A nanobody against an endonuclease

The nanobody covers a patch of helices and loops on its target, an endonuclease. The patch includes a helix near the N-terminus, the loop that follows it, and a helix from much later in the chain, and it mixes nonpolar side chains with charged ones.

Target sequence: MRFFCLHMHSLELCETLYAEFGPQHWWPGETPFEIIVGAVLTQNTAWSNVENAIANLKRARLLTPTKLARAPLSKIRAAIKPSGYYNQKALRIKKIAQYLAKNYGDDLTRFLSQPVCSLRHEVESWKGVGPETRDSILLYAAQKPVFVIDAYTVRVAGRMGMTDKRAYRELQAFFESSLPKNPRLFNEFHALLVHLGKNYCRKTKPLCASCPVKTRCRRRIRR

Starting nanobody, a VHH of 124 residues: EVQLVESGGRLVRTGGSLRLSCAASGFTLGLYHMGWFRQAPGKEREVVAAIMSVGGLTWHADFVKGRFTISRDNAKNTVYLQMNSLKPEDTAVYYCAAETKGLKKGPEEAYGYWGQGTQVTVSS

The predicted pose of the binder on its target:
Amino acid sequence: MRFFCLHMHSLELCETLYAEFGPQHWWPGETPFEIIVGAVLTQNTAWSNVENAIANLKRARLLTPTKLARAPLSKIRAAIKPSGYYNQKALRIKKIAQYLAKNYGDDLTRFLSQPVCSLRHEVESWKGVGPETRDSILLYAAQKPVFVIDAYTVRVAGRMGMTDKRAYRELQAFFESSLPKNPRLFNEFHALLVHLGKNYCRKTKPLCASCPVKTRCRRRIRR
Amino acid sequence: EVQLVESGGRLVRTGGSLRLSCAASGFTLGLYHMGWFRQAPGKEREVVAAIMSVGGLTWHADFVKGRFTISRDNAKNTVYLQMNSLKPEDTAVYYCAAETKGLKKGPEEAYGYWGQGTQVTVSS
């Protein structure tokens, strides 16, 4: 059947984007705790702002569970101000640090090596951590095969006509069922989708003429 | 001990072909994203090609696209670079590398295991 031209499969899309864009080397972070903090800080802000906030936390020597747990809230708030929503975010990361320091100390190996169901349950208990932030921690910090759904994923999948699903869990199940269960593949594909969404399949004024997947895209673009 | 050993670099004429090999020991190469890099005299090291650990998906830099092909043989724990239509500009030391942490900025920082390099010289 020749209908594969009307529907691009997830692995075929990943192959096309990887061949075009190459390795993304995402998520930048020196420690798993940095990645956890970064995942919270990136909520409703640009990544460049998160980089500035992380740099401030490193300069203040606060970027471990025990150090962040003990730091005055005002000091944390000042350091992460570039990330916006810094009153809420400072409280969130301090409470996460307190939880991790109490139960695991500064070595997160035991925390991160748990089965995905147990780890998900712990991370879900953290106030202010929604599905996208939770799954970013599971995938990027803990290397679990959990596919992250963000605004770029929803936009690209919808516009390309890959699926009619829009709800987080349904869209996640769509990608997870159509790909090999491998965290490094999920990591790379998510980063490639972000790259596509930022540089071509933009929210406004998408650059469809130069889009590397234009011949396979249904262009289901809504106003 | 983790080791990557490149081989196959030599002098070839313009338009010639060459196949580089990179044998891994001390780790399972197929579990890692692998890359080929090159460094010409007086130049910064640059990425040439990459191959993903899963699915064998490949990428090639624009300056070698259509001429070079990265491949892998997991049974031999080896990654290859087939180099065709060689140009004098391809003269460089070629390195293979394994991505051990994809959590650092820049392509070079993501690779934690490196070989010692093999010299490729393309004569006019």
């Amino acid at each position: 059947m020749r209908f594969f031209c009307l529907h691009m499969h997830s692995l075929e899309l990943c192959e096309t984007l990887y061949a075009e864009f190459g390795p993304q080397h995402w998520w930048p972070g020196e420690t798993p705790f940095e990645i956890i903090v970064g995942a919270v800080l990136t909520q409703n802000t640009a990544w460049s702002n998160v980089e500035n906030a992380i740099a401030n936390l490193k300069r203040a020597r606060l970027l471990t569970p025990t150090k962040l747990a003990r730091a005055p809230l005002s000091k944390i708030r000042a350091a992460i101000k570039p990330s916006g929503y810094y009153n809420q975010k400072a409280l969130r990361i301090k409470k996460i640090a307190q939880y991790l320091a109490k139960n695991y100390g500064d070595d997160l190996t035991r925390f991160l090596s748990q089965p995905v169901c147990s780890l998900r349950h712990e991370v879900e208990s953290w106030k202010g951590v929604g599905p996208e932030t939770r799954d970013s921690i599971l995938l990027y910090a803990a290397q679990k095969p959990v596919f992250v759904i963000d605004a770029y994923t929803v936009r690209v999948a919808g516009r390309m006509g890959m699926t009619d699903k829009r709800a987080y869990r349904e869209l996640q199940a769509f990608f997870e069922s159509s790909l090999p269960k491998n965290p490094r593949l999920f990591n790379e594909f998510h980063a490639l989708l972000v790259h596509l969404g930022k540089n071509y399949c933009r929210k406004t004024k998408p650059l469809c003429a130069s889009c590397p997947v234009k011949t396979r895209c249904r262009r289901r673009i809504r106003r | 001990e983790v080791q990557l050993v490149e081989s196959g670099g030599r002098l070839v004429r313009t338009g010639g072909s060459l196949r580089l090999s990179c044998a891994a020991s001390g780790f399972t190469l197929g579990l890692y994203h692998m890359g080929w890099f090159r460094q010409a005299p007086g130049k910064e090291r640059e990425v040439v090609a990459a191959i993903m650990s899963v699915g064998g998906l490949t990428w090639h830099a624009d300056f070698v696209k259509g001429r070079f092909t990265i491949s892998r043989d997991n049974a031999k724990n080896t990654v290859y670079l087939q180099m065709n239509s060689l140009k004098p500009e391809d003269t460089a030391v070629y390195y293979c590398a394994a991505e051990t942490k994809g959590l650092k900025k820049g392509p070079e920082e993501a690779y934690g295991y490196w070989g010692q390099g093999t010299q490729v010289t393309v004569s006019s």

Nothing here is measured experimentally: structures and binding effects are computational predictions. Numbering runs sequentially along each chain, without an antibody scheme.

At the start, the binder's CDR2 lies across the helices, with M52, L57 and W59 gathered around target Y18. CDR3 meets the loop, where binder E99, A110 and Y111 surround target H25, and binder K105 also forms a salt bridge with target E51. Each mutant is made from the baseline, the best design so far, and compared with it.

The first mutant, L103->F in CDR3, is predicted to bind about as well as the baseline. Leucine rests against target G29 and I35, while phenylalanine keeps I35 and spreads over E30, T31 and P32. The wider contact brings no computed advantage, and leucine stays.

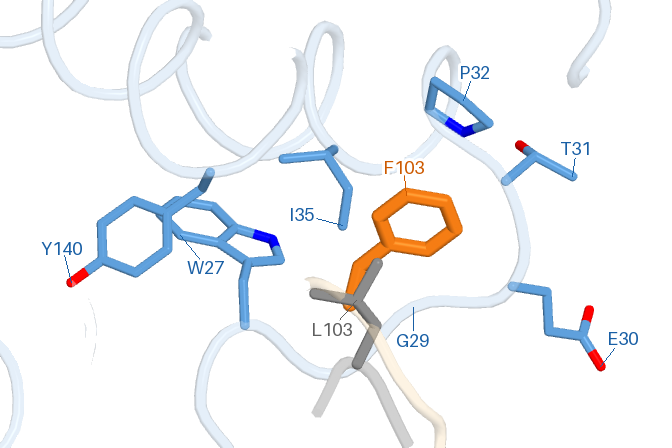
L103->F beside target G29, E30, T31, P32 and I35, with the old side chain gray, the new one orange and target residues blue. Dashes in these pictures mark polar contacts in a single prediction; the text goes by what most predictions agree on, which may be fewer bonds.

With Y111->D, computed binding goes down sharply. The tyrosine lies against target H25, whereas aspartate finds no lasting partner. Binder A110 also leaves H25, and the salt bridge to target E51 is lost. The ring probably helps seat this end of CDR3, which a short, charged side chain cannot do. The change is dropped.

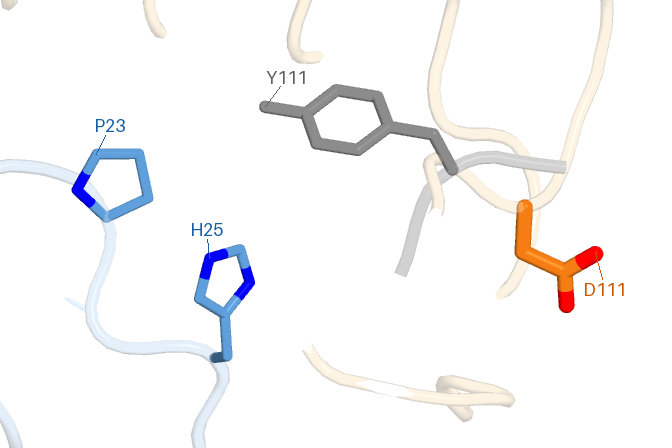
Y111->D with target P23 and H25.

Making L103->Y and P107->E together has an essentially neutral predicted effect. Tyrosine gives up leucine's contacts and only brushes target H25 and P28, while binder position 107 remains at the fringe of H25. Neither change is kept.

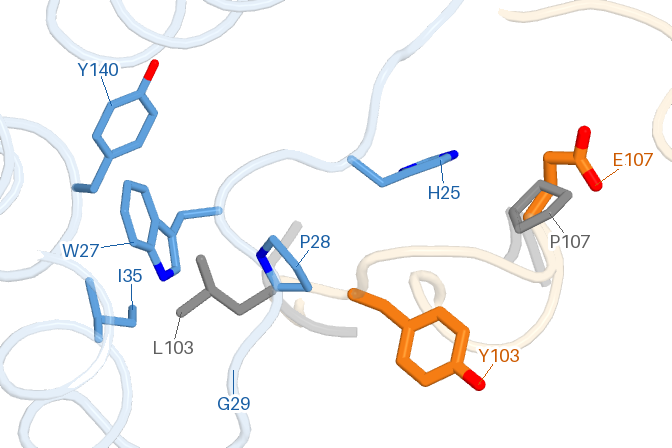
L103->Y and P107->E near target H25, P28, G29 and I35.

The CDR2 change L57->R is strongly disfavored by the calculation. Leucine fits against target C14, E15 and Y18. Arginine trades C14 for A19 and forms no salt bridge with E15, and binder M52 loses contact with target E188. The site seems to suit a compact nonpolar group despite the nearby acid, so leucine remains.

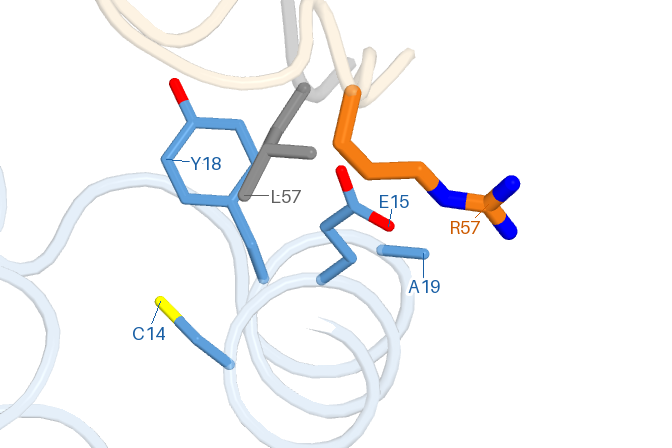
L57->R against target C14, E15, Y18 and A19.

A mutant combining E99->K and L103->I is predicted to bind much worse. Lysine loses glutamate's hydrogen bond to target H25, and binder Y111 also comes away from that histidine. Isoleucine meets target T31, P32 and I35, with a main-chain hydrogen bond to G29. The charge reversal is a plausible cause, but neither change is tested alone, and both are discarded.

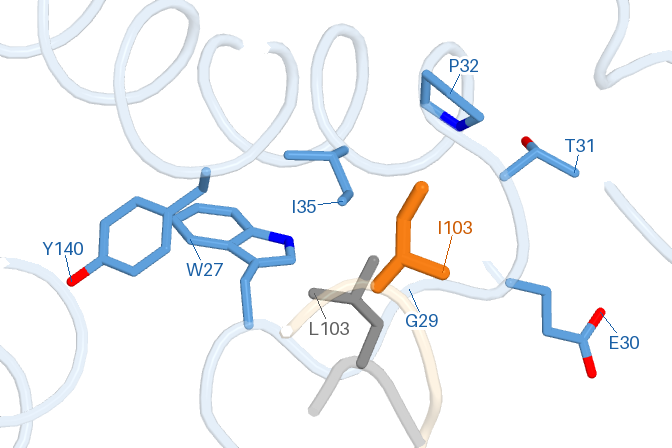
L103->I among target G29, T31, P32 and I35.

I51->V leaves computed binding about level. Either binder side chain only grazes target Y18, and the baseline stands. The salt bridge from binder K105 to target E51 disappears here too, so its loss alone is unlikely to explain the large drops in other mutants.

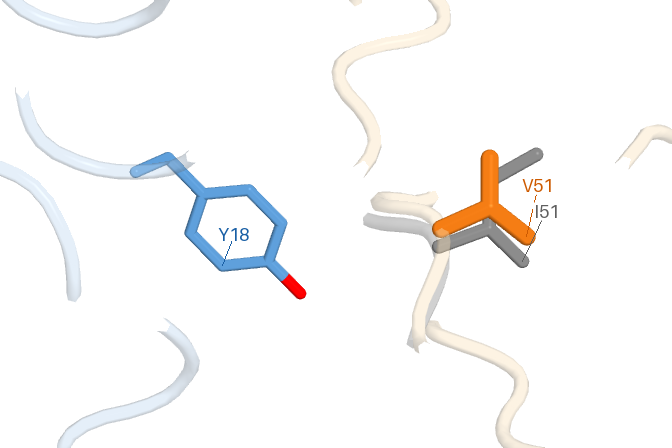
The binder change I51->V near target Y18.

For M52->W, the predicted effect is negative. Tryptophan retains methionine's contacts with target Y18, L185 and E188 and adds R184, while binder H33 gains a hydrogen bond to Y18. However, binder V54 loses target N182. The rigid, bulky ring may fit between the helices less comfortably than flexible methionine, which is retained.

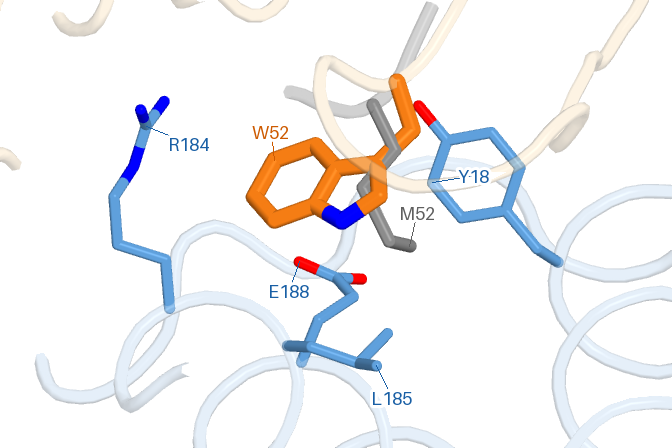
M52->W amid target Y18, R184, L185 and E188.

The pair T58->F and L103->H is favored by the calculation. Binder position 58 has only glancing contact with target Y18 and A19, before and after. At 103, leucine's nonpolar contacts give way to a hydrogen bond between the binder's backbone and that of target H25. Such a bond does not require histidine, so the contacts do not settle why the pair helps or which change matters. Both enter the baseline.

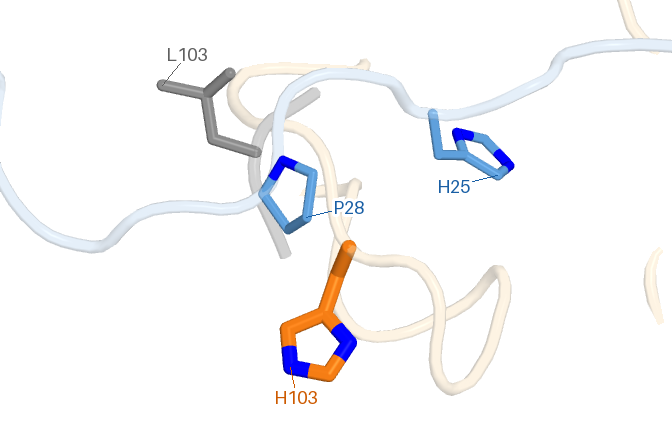
L103->H near target H25 and P28, with the old binder overlaid on the new pose.

Computed binding goes down with Y111->F. Without the hydroxyl, the ring hardly reaches target H25, although binder H103 gains contacts with target G29 and I35. Taken with the aspartate mutant, this suggests that the whole tyrosine side chain matters and an aromatic ring alone is insufficient. Y111 stays.

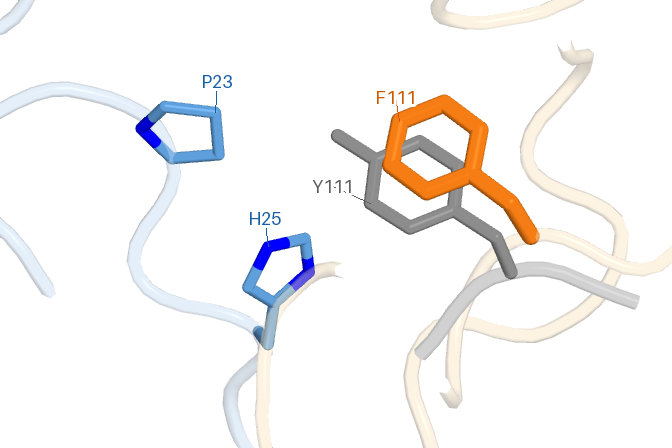
Y111->F beside target P23 and H25.

The CDR1 mutant H33->D is predicted to bind better. Histidine simply leans on target R184, whereas aspartate forms a salt bridge with it. Binder K65 also gains a hydrogen bond to the backbone of target A19. These gains appear to outweigh the contacts that binder E99, A110 and Y111 lose with target H25, and D33 is carried forward.

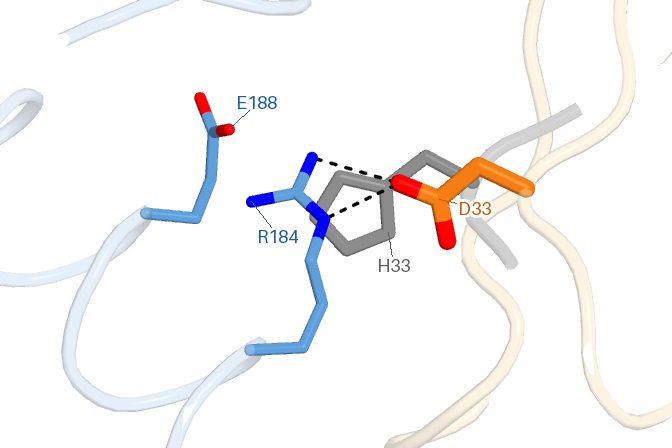
H33->D with target R184 and E188.

H103->G makes little difference to predicted binding. In the current baseline, histidine's backbone hydrogen bond goes to target G29. Glycine loses it and merely skims target H25 and P28, while binder E99 and A110 regain H25. The histidine side chain looks dispensable here, but with no gain from removing it, H103 remains.

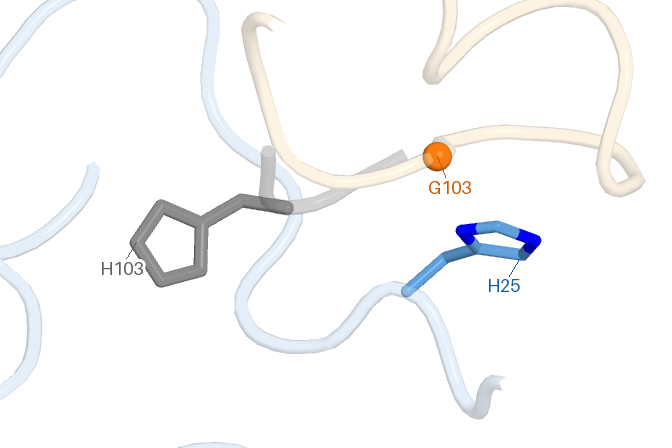
H103->G near target H25, with the old binder superimposed on the new pose.

The calculation is about indifferent to D33->L. Leucine gives up the salt bridge to target R184 and settles against P23. Binder A110 and Y111 return to target H25, while binder M52 and V54 lose target L185. One set of contacts apparently substitutes for another, so a charge is not the only option at this position. The baseline keeps D33.

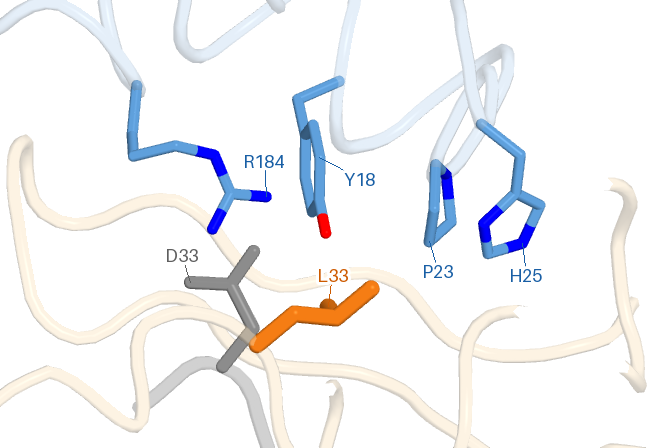
D33->L among target Y18, P23, H25 and R184.

With P107->Q, computed binding is roughly unchanged. Both side chains sit against target H25, suggesting that this contact does not depend on proline's ring. Binder K105 picks up target P28 without evident benefit, and the change is not adopted.

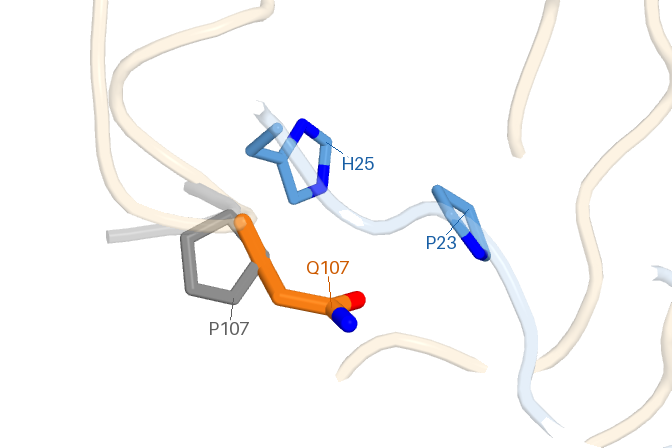
P107->Q next to target P23 and H25.

The predicted effect of G102->Y is positive. Glycine has no persistent target contact, but tyrosine lies along target E30, T31, P32 and I35 and hydrogen bonds to the backbone of A141. Binder K104 also reaches target E30, and binder E99 recovers its bond to target H25. A ring that covers nonpolar surface and carries a polar tip seems well suited here, even though binder D33 now sits near the like charge of target E188. The change is kept.

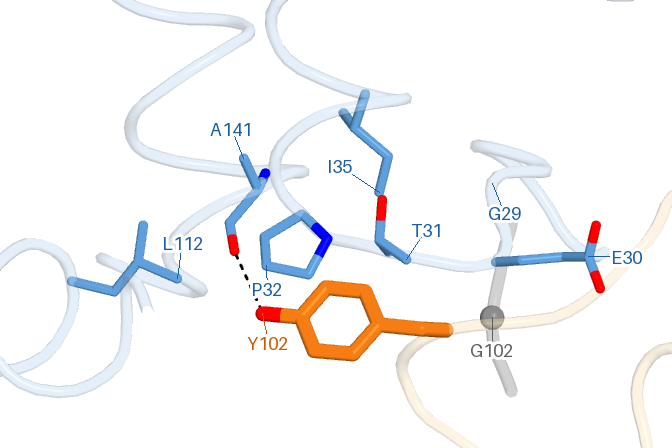
G102->Y with target E30, T31, P32, I35 and A141, the old binder laid over the new pose.

The best design overall carries H33->D, T58->F, G102->Y and L103->H. It is predicted to bind far better than the starting nanobody, and its interface is modelled with confidence.

Final sequence: EVQLVESGGRLVRTGGSLRLSCAASGFTLGLYDMGWFRQAPGKEREVVAAIMSVGGLFWHADFVKGRFTISRDNAKNTVYLQMNSLKPEDTAVYYCAAETKYHKKGPEEAYGYWGQGTQVTVSS

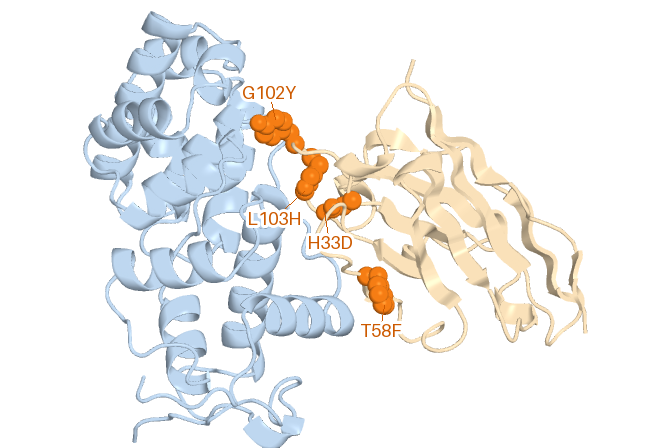
The whole final complex, with the target pale blue, the binder pale orange and side chains that differ from the start as orange spheres.

Against this target, the predictions favor a nonpolar CDR2 face around target Y18, with flexible methionine at binder position 52 and leucine at 57. Binder A50, V54 and W59 complete that face, though they are never varied. Around target H25 they favor tyrosine at binder position 111 and, less certainly, glutamate at 99. Binder position 33 does well with aspartate facing target R184, and about equally well with leucine against target P23. At binder position 102, tyrosine is favored for covering target P32 and I35 and reaching the backbone of A141.

Binder positions 51, 103 and 107 tolerate some variation, and F58 and H103 are supported only as a pair. The changes the predictions advise against are arginine at 57, tryptophan at 52, aspartate or phenylalanine at 111, and lysine at 99 combined with isoleucine at 103.